The target was a polymerase beta nucleotidyltransferase domain-containing protein from Methanosarcinales.

Target sequence: MISKNDKLLILKYAKKYKLTRVILFGSSSERTDANDIDIGVIGLAPESFFDFCWELYRDLSKPLDVIDLSKDCLFNKLVKRDGVVLYG

Starting antibody Fv (heavy chain H: and light chain L:, each numbered sequentially): VH: QVHLVQSGSELKKPGASVKVSCKASGYTFTMYRMKWVRQAPGQGLEWMGWIKGSTGEPAYAQGFTGRFVFSLDTSVDTAFLEISSLKTEDTGIYYCATFLWKIDSEIGLYTFEGEVWGRGTLVTVSS VL: QSVLTQPPSASGTPGQSVNISCSGSSSNTDLNHVYWYQQLPGTAPKLLIYRNNQRQSGVPDRFSGSKSDTSASLAISGLRSEDEADYYCATWDNSLDEWLFGGGTKLTVL

The predicted pose of the binder on its target:
């Protein structure tokens, strides 16, 4: 689970970059003491990935990992199935 | 390996112009911002601003909005800093630097990896 | 006007610990994470600590960072002569949309 402030930041940037969906996964979806924040995103323009990653990385309380869920692979299917939807 | 290779030292007179280059290798140039940092002799670090590799859109810190121009040539993965109407107080070392992200293209994972700096370009402005 | 303030100098003897402080404006409760740089004489700055307390790869664990609301600290334990350098803190200033560097701290190892 992630903090209220971190969730608000993720929602802010999801709207700014006009994302379709944001999914929280990994240990941060299940534990409050996780070391990282892991999110999967759908609808992020390829040219905007660095800016999105940087702005969130700058502001979040914990280090950020981002996965582009637009790729159709087994790992991404599992994230979509089992992850916690934060936006969309 | 990621490298930022900067152009050599410059000696200029007041009123001239200079163009410093920063050639990148070992990463996808257009995915990152290139920042510029100035260090006057015996002084601290000053962030001058950055330029987006994807669009060529610059952003300048206060105090660097006039005579300083950032640009790119993406065909050779090179960033440029041009300083016009040089003044003696422009003397210093000019660094380029970028934050890096590790990208696992198979699953699309982005992870912060660190920062790389060029070795700096000394610009000396004297009459 | 936002400012990052560092002591201009610090010193210690080999084997001791030293802390270098970095203080921001108390008016900004949204102070972003602090980054620490080492600059050895005649070289480019090198990232040591990012996001308050995360060590860059290859940085020994005797370097550590911490942060409170408007201040941060770089701690160096087990001082060595090669630690003699200038140390800068940096943070992103949301009101200016700029990176700010502290004025730097010259560490002398006696």
């Amino acid at each position: 689970m992630i903090s209220k402030n971190d969730k608000l930041l993720i929602l802010k940037y999801a709207k700014k970059y006009k994302l379709t969906r944001v999914i929280l996964f990994g240990s941060s979806s299940e534990r409050t003491d996780a070391n990282d924040i892991d999110i999967g995103v759908i609808g992020l323009a390829p040219e905007s990935f660095f800016d999105f990653c940087w702005e969130l990385y700058r502001d979040l309380s914990k280090p950020l990992d981002v996965i582009d869920l637009s790729k159709d692979c087994l790992f991404n299917k599992l994230v979509k199935r089992d992850g916690v939807v934060l936006y969309g | 390996q990621v490298h930022l290779v900067q152009s050599g030292s410059e000696l200029k007179k007041p009123g001239a112009s200079v163009k410093v280059s920063c050639k990148a290798s070992g990463y996808t140039f257009t995915m990152y911002r290139m920042k510029w940092v100035r260090q006057a002799p015996g002084q601290g670090l000053e962030w001058m601003g950055w330029i987006k590799g994807s669009t060529g859109e610059p952003a300048y810190a206060q105090g660097f909005t006039g005579r300083f121009v950032f640009s790119l040539d993406t065909s050779v993965d090179t960033a440029f800093l041009e300083i016009s109407s040089l003044k003696t107080e422009d003397t210093g070392i000019y660094y380029c630097a970028t934050f890096l992200w590790k990208i696992d293209s198979e699953i699309g994972l982005y992870t912060f990896e660190g920062e790389v700096w060029g070795r700096g370009t000394l610009v000396t402005v004297s009459s | 006007q936002s400012v990052l303030t560092q002591p201009p100098s610090a010193s210690g003897t080999p084997g001791q610990s030293v802390n270098i402080s970095c203080s921001g404006s108390s008016s900004n409760t949204d102070l972003n994470h602090v980054y620490w740089y080492q600059q050895l004489p005649g070289t480019a700055p090198k990232l040591l600590i990012y996001r308050n307390n995360q060590r860059q790869s290859g940085v020994p664990d005797r370097f550590s960072g911490s942060k409170s609301d408007t201040s941060a600290s770089l701690a160096i334990s087990g001082l060595r002569s090669e630690d003699e350098a200038d140390y800068y803190c940096a943070t992103w200033d949301n009101s200016l949309d700029e990176w700010l560097f502290g004025g730097g701290t010259k560490l002398t190892v006696l």

All structures and outcomes below were computed, and none was verified by experiment.

## Design 1

The predicted binding outcome for L:arginine 51 to lysine, compared with the starting design, was a loss. The arginine had hydrogen-bonded to the backbone of target Tyr57, Leu60, Ser61 and Lys62 while lying against Tyr57 and Lys62. The lysine could not be placed reliably, so the cause remained uncertain, and the starting design stayed the current lead.

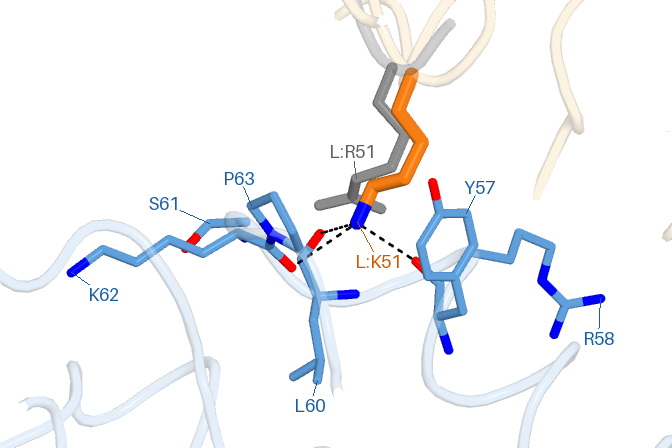
L:arginine 51 to lysine, with the old side chain gray, the new one orange and target residues, including Tyr57 and Leu60 to Pro63, blue. Dashes in these pictures mark polar contacts in a single prediction; a bond that most other predictions lack is treated as absent in the text.

## Design 2

When H:phenylalanine 112 to valine and L:arginine 51 to phenylalanine were introduced, predicted affinity held, and neither swap was kept. H:Val112 still met target Tyr57. L:Phe51 gave up the backbone hydrogen bonds but rested on target Tyr57, Ser61, Lys62 and Pro63. A flat group, which arginine and phenylalanine have and lysine lacks, may suit this surface.

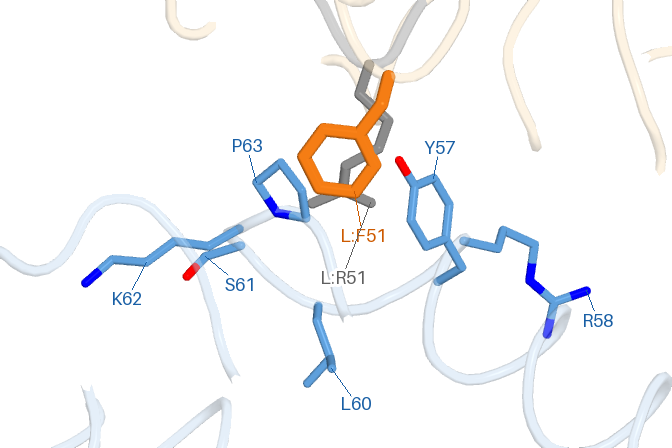
L:arginine 51 to phenylalanine, beside target Tyr57, Arg58 and Leu60 to Pro63.

## Design 3

Carrying H:tyrosine 32 to histidine and L:tyrosine 50 to aspartate, the binder improved in predicted binding and became the current lead. In CDR-H1, the histidine preserved the contact with target Phe50. The framework aspartate stayed against target Tyr57 and added a hydrogen bond to it, while L:His33 gained contact with target Asp59 and Leu60. A carboxylate is a good partner for a tyrosine hydroxyl, although neither swap was tested alone.

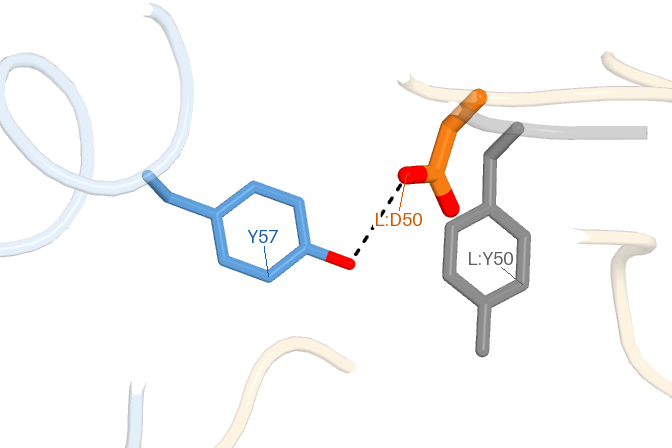
L:tyrosine 50 to aspartate, beside target Tyr57.

## Design 4

The pairing of H:isoleucine 107 to alanine with L:tryptophan 92 to glutamate was predicted to be affinity-reducing and was dropped. H:107 only grazed the target in either form. L:Glu92 added a salt bridge to target Arg58, where the tryptophan had rested, but sat near the like-charged Asp59. H:Trp50 also left target Trp54. Repulsion and lost packing may have outweighed both that bridge and a new one from H:Arg33 to target Glu55.

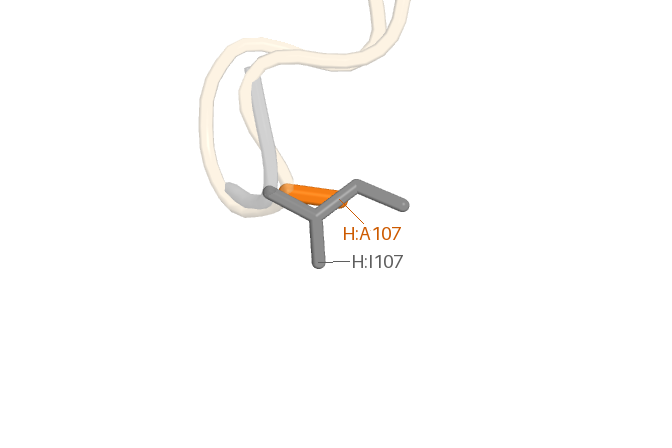
H:isoleucine 107 to alanine, with no target residue near enough to draw.

## Design 5

Against the current lead, H:phenylalanine 99 to tyrosine with H:glutamate 106 to lysine gave a loss in modelled binding, and both were discarded. H:Tyr99 stayed on target Trp54 and hydrogen-bonded to Asp51, but H:Lys52 lost its salt bridge to that aspartate amid wider rearrangement. H:Lys106 gave up a faint contact with target Lys71. Competition for Asp51 or repulsion between lysines could have contributed.

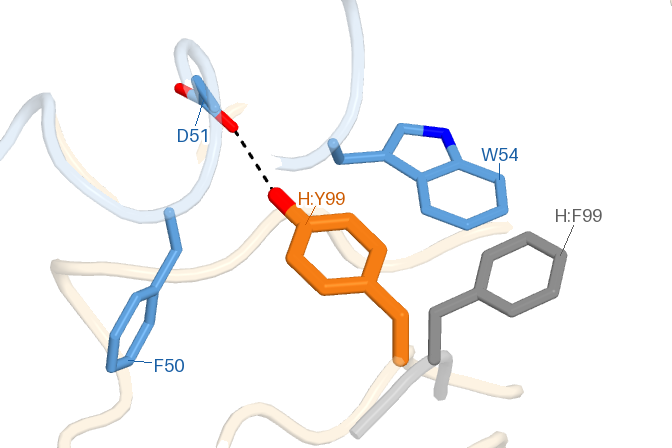
H:phenylalanine 99 to tyrosine, with target Phe50, Asp51 and Trp54.

## Design 6

With H:methionine 31 to lysine in place, computed affinity held steady, and the current lead was retained. The methionine had brushed target Pro46, Phe49 and Phe50, and the lysine brushed Pro46 and Phe50. This CDR-H1 position seemed peripheral enough to accept a charge.

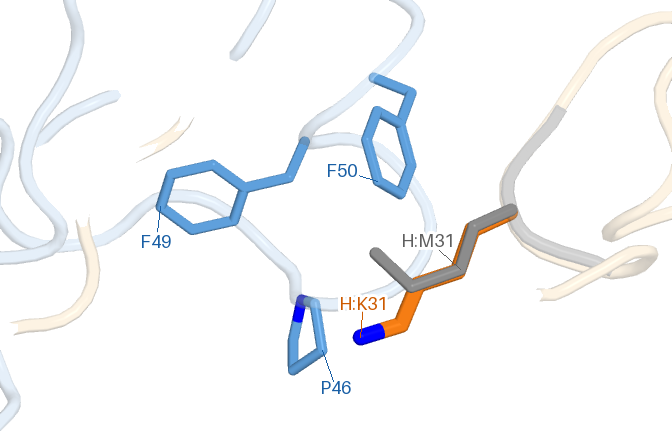
H:methionine 31 to lysine, with target Pro46, Phe49 and Phe50.

## Design 7

Bearing H:phenylalanine 112 to leucine and L:tyrosine 35 to isoleucine, the binder was severely impaired in predicted binding and was set aside. H:Leu112 still met target Tyr57, but H:Trp101 no longer did, and L:35 lost its light contact with target Arg58. Because valine had been tolerated at H:112 in design 2, L:Tyr35 may have mattered, perhaps by supporting nearby loops. The contacts alone did not explain so large a drop.

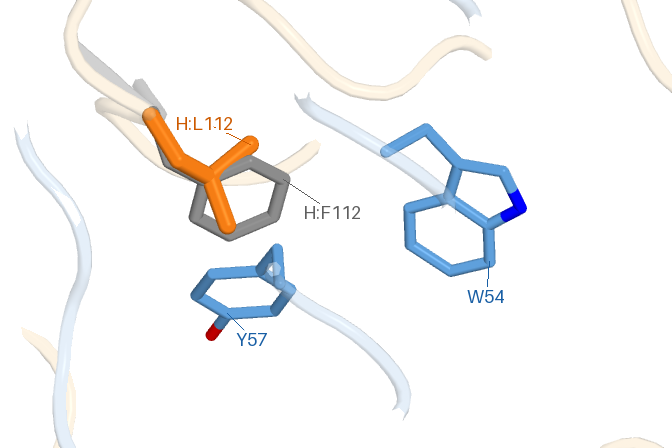
H:phenylalanine 112 to leucine, with target Trp54 and Tyr57.

## Design 8

The swap of H:methionine 31 to phenylalanine was computed to be affinity-neutral and was not adopted. The ring turned a glancing contact into packing against target Glu47 and Phe50. H:Tyr110 also reached Phe50 while H:Arg33 withdrew from it, suggesting that packing was mostly redistributed.

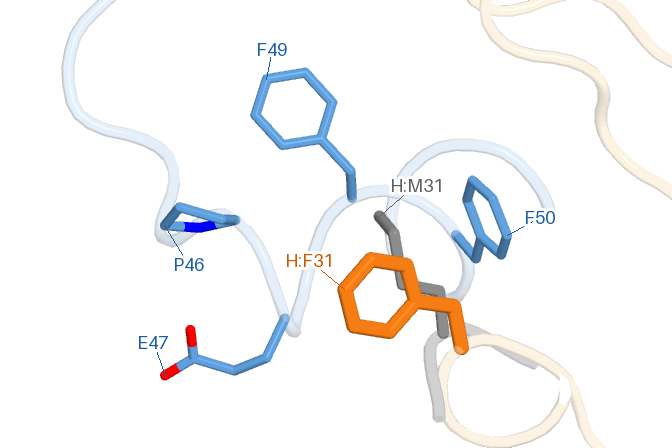
H:methionine 31 to phenylalanine, with target Pro46, Glu47, Phe49 and Phe50.

## Design 9

For H:arginine 33 to phenylalanine with L:tyrosine 35 to valine, the predicted result was a loss of binding strength, and the current lead stood. H:Phe33 lay against target Phe50 and Trp54 but could not replace the arginine's salt bridge to Asp51, and H:Trp101 lost contact with Trp54. L:Val35 no longer reached target Arg58. Either the missing charge pair or the renewed removal of L:Tyr35 could have been responsible.

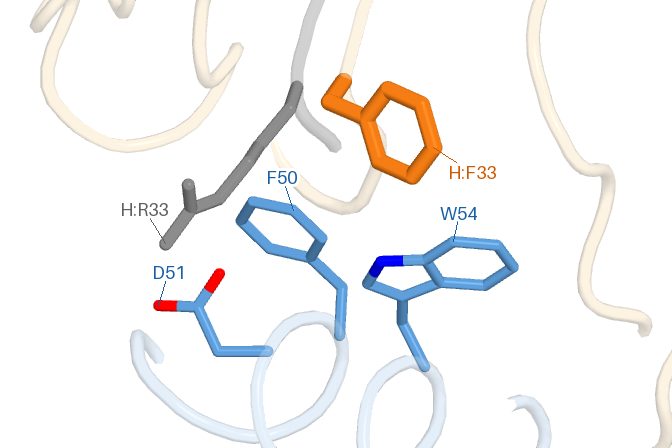
H:arginine 33 to phenylalanine, with target Phe50, Asp51 and Trp54.

## Design 10

When H:tryptophan 50 to aspartate was introduced, expected affinity stayed level, and the swap was not kept. This CDR-H2 position lost its contact with target Trp54. Meanwhile H:Met31, H:Ile103 and H:Tyr110 closed on target Phe50 as H:Arg33 left it, which may have compensated.

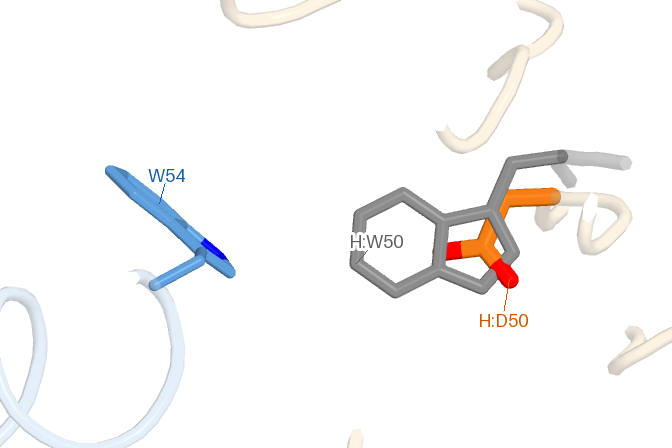
H:tryptophan 50 to aspartate, with target Trp54.

## Design 11

Carrying H:tryptophan 101 to leucine and L:glutamine 54 to glutamate, the binder was predicted to bind better and became the current lead. The CDR-H3 tryptophan had spanned target Phe50, Cys53, Trp54 and Tyr57, whereas leucine kept only Phe50 and Cys53. H:Phe112 now reached Phe50, and H:Leu109 and H:Thr111 engaged target Asp65. L:Glu54 touched target Pro63 more lightly than the glutamine had. The smaller leucine may have let the loop settle, but the swaps were not separated.

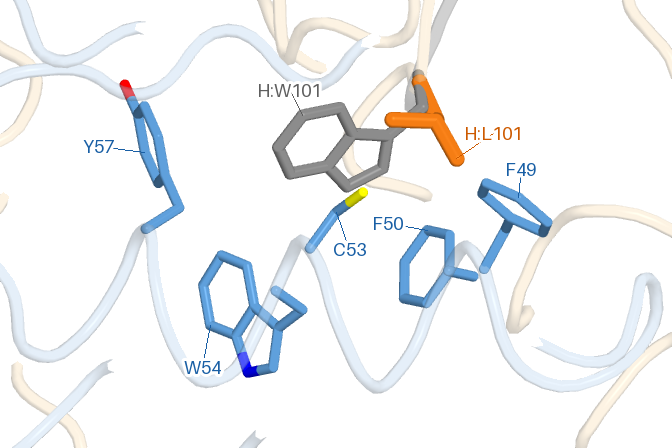
H:tryptophan 101 to leucine, with target Phe49, Phe50, Cys53, Trp54 and Tyr57.

## Design 12

Together, H:histidine 32 to glutamate and H:isoleucine 107 to asparagine were modelled as affinity-reducing, and neither was retained. H:32 stayed on target Phe50, and H:107 remained marginal. However, the neighbouring H:Gly108 lost its backbone hydrogen bond to target Asp68. This may have loosened CDR-H3 from the target strand, despite new packing at Val66.

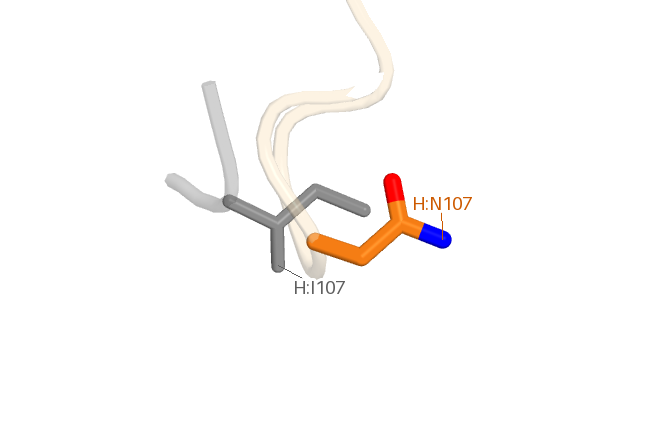
H:isoleucine 107 to asparagine, with no target residue close enough to show.

## Design 13

The computed binding outcome for H:leucine 109 to isoleucine with H:tyrosine 110 to phenylalanine was a loss, so the current lead remained. H:109 still lay against target Asp65 and Ile67. H:110 kept its contact with target Phe49 and its backbone bond to Val66, and added packing there. These contacts offered no explanation for the decline.

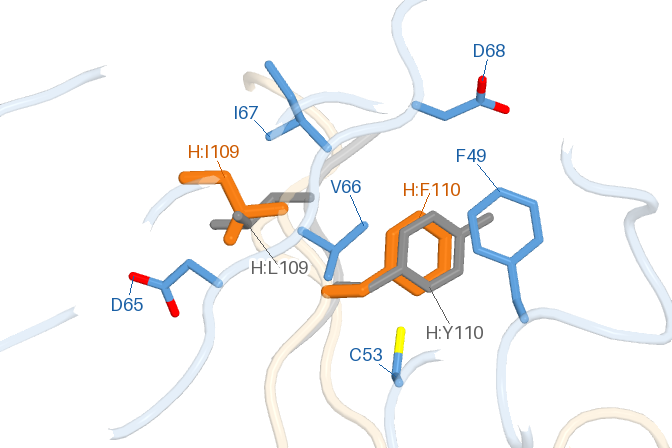
H:leucine 109 to isoleucine and H:tyrosine 110 to phenylalanine, with target Phe49, Cys53 and Asp65 to Asp68.

## Design 14

When H:threonine 111 to lysine was put into the binder, predicted affinity rose, and this design became the current lead. The threonine had hydrogen-bonded to target Asp65 and the Leu64 backbone, whereas the lysine lay against Asp65 without those bonds. A positive charge near the aspartate plausibly helped, although no salt bridge appeared.

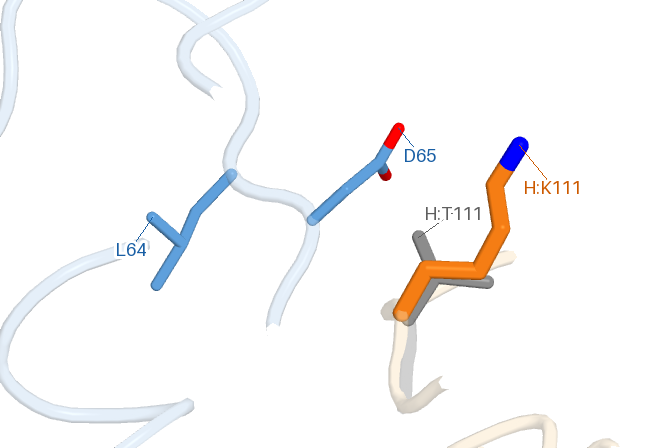
H:threonine 111 to lysine, with target Leu64 and Asp65.

## Design 15

With H:leucine 109 to glycine and H:tyrosine 110 to tryptophan, the binder was impaired in modelled binding and was not carried forward. The tryptophan preserved the tyrosine's interactions with target Phe49 and Val66 and also reached Asp68. The glycine gave up the leucine's packing against target Asp65 and Ile67, and may have made the loop too flexible. A cost from the larger ring could not be excluded.

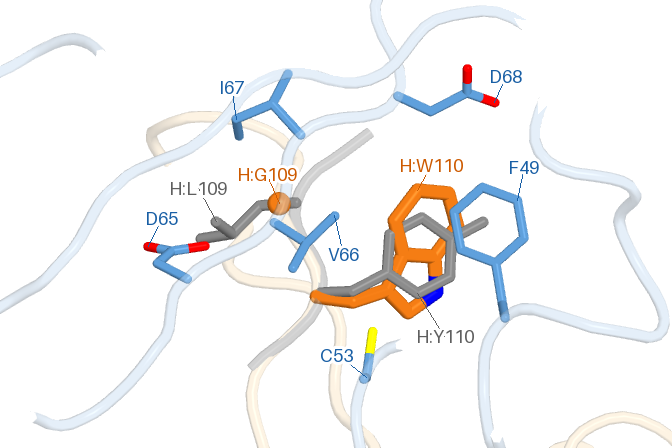
H:leucine 109 to glycine and H:tyrosine 110 to tryptophan, with target Phe49, Cys53 and Asp65 to Asp68.

## Design 16

The combination of H:threonine 28 to isoleucine and H:methionine 31 to alanine was predicted to be affinity-neutral and was not adopted. Neither residue at H:28 engaged the target consistently, and H:Ala31 only skimmed target Phe50. This agreed with the earlier tolerance of lysine and phenylalanine at H:31.

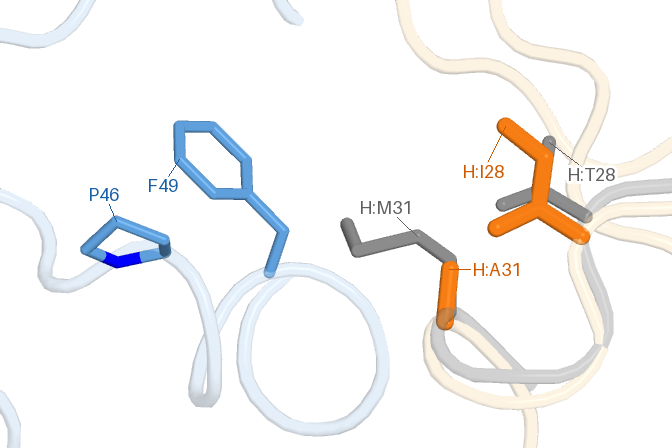
H:threonine 28 to isoleucine and H:methionine 31 to alanine, with target Pro46 and Phe49.

## Design 17

Relative to the current lead, H:lysine 52 to leucine with H:leucine 109 to tyrosine brought neither gain nor loss in predicted binding, and both were left out. H:Leu52 forfeited the salt bridge to target Asp51 and the hydrogen bond to the Glu47 backbone. H:Tyr109 stayed against target Asp65 and Ile67 and added a hydrogen bond to Asp65. The effects may have cancelled, or both may have been small.

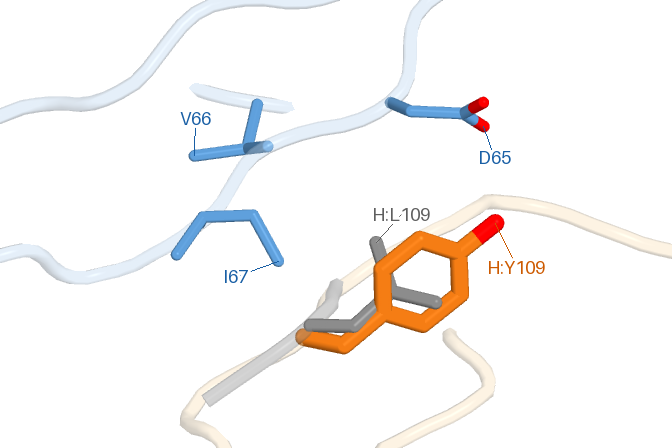
H:leucine 109 to tyrosine, with target Asp65, Val66 and Ile67.

## Design 18

Carrying H:methionine 31 to alanine and H:leucine 109 to tyrosine, the binder was essentially unchanged in computed binding, and the current lead stood. H:Ala31 again skimmed target Phe50, and H:Tyr109 again hydrogen-bonded to target Asp65. Since that bond brought no evident benefit with H:Lys52 intact, both effects in design 17 were probably small.

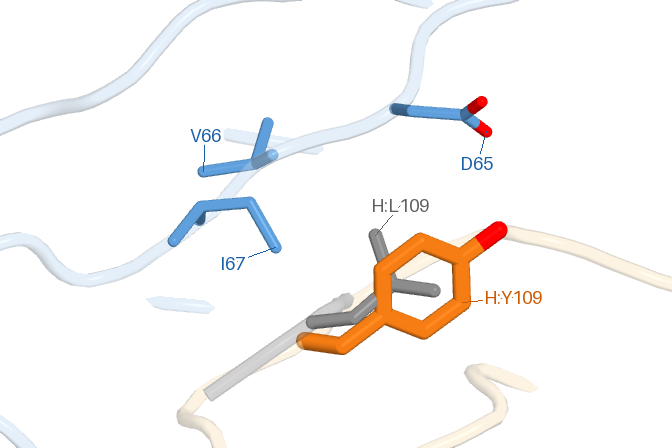
H:leucine 109 to tyrosine, beside target Asp65 to Ile67.

## Final design

Design 14 was the best overall and was predicted to bind far better than the start, with a confidently modelled interface. It carried H:His32 and L:Asp50 from design 3, H:Leu101 and L:Glu54 from design 11, and its own H:Lys111.

Final sequence: VH: QVHLVQSGSELKKPGASVKVSCKASGYTFTMHRMKWVRQAPGQGLEWMGWIKGSTGEPAYAQGFTGRFVFSLDTSVDTAFLEISSLKTEDTGIYYCATFLLKIDSEIGLYKFEGEVWGRGTLVTVSS VL: QSVLTQPPSASGTPGQSVNISCSGSSSNTDLNHVYWYQQLPGTAPKLLIDRNNERQSGVPDRFSGSKSDTSASLAISGLRSEDEADYYCATWDNSLDEWLFGGGTKLTVL

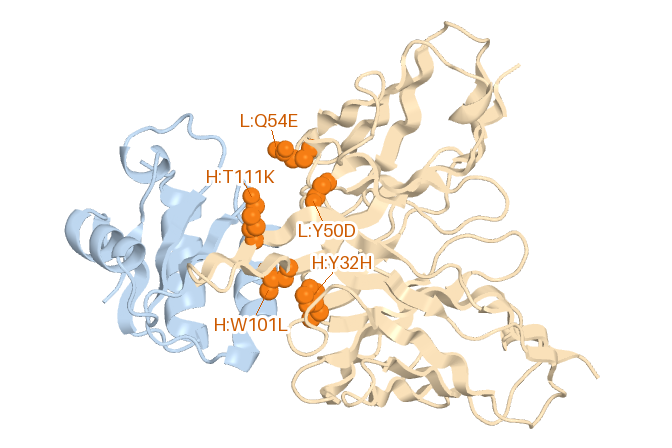
The whole final complex, with the target pale blue, the binder pale orange and side chains that differ from the start as orange spheres.

## What the predictions favored

On the target helix bearing Phe49, Phe50, Cys53, Trp54 and Tyr57, the predictions favored hydrophobic cover from H:Phe99, H:Leu101, H:Tyr110, H:Phe112 and L:Trp99. Around this core, H:Arg33 paired with target Asp51, L:Asp50 hydrogen-bonded to target Tyr57, L:Trp92 lay against target Arg58, and a flat side chain at L:51 met the following loop. Smaller residues at H:32, H:101 and L:50 accompanied gains, though only in paired swaps.

Along the target strand from Asp65 to Asp68, the favored arrangement had backbone hydrogen bonds from H:Gly108 and H:Tyr110, leucine or tyrosine at H:109, and lysine at H:111. That lysine gave the only gain traced to a single swap. H:31 tolerated varied side chains without benefit, and H:Trp50 and H:Lys52 appeared replaceable.

The predictions disfavored lysine at L:51. On the less certain evidence of paired swaps, they also argued against replacing L:Tyr35, H:Arg33, H:Phe99, H:Ile107 or H:Tyr110, removing the side chain at H:109, and placing like charges near target Asp59 or Lys71.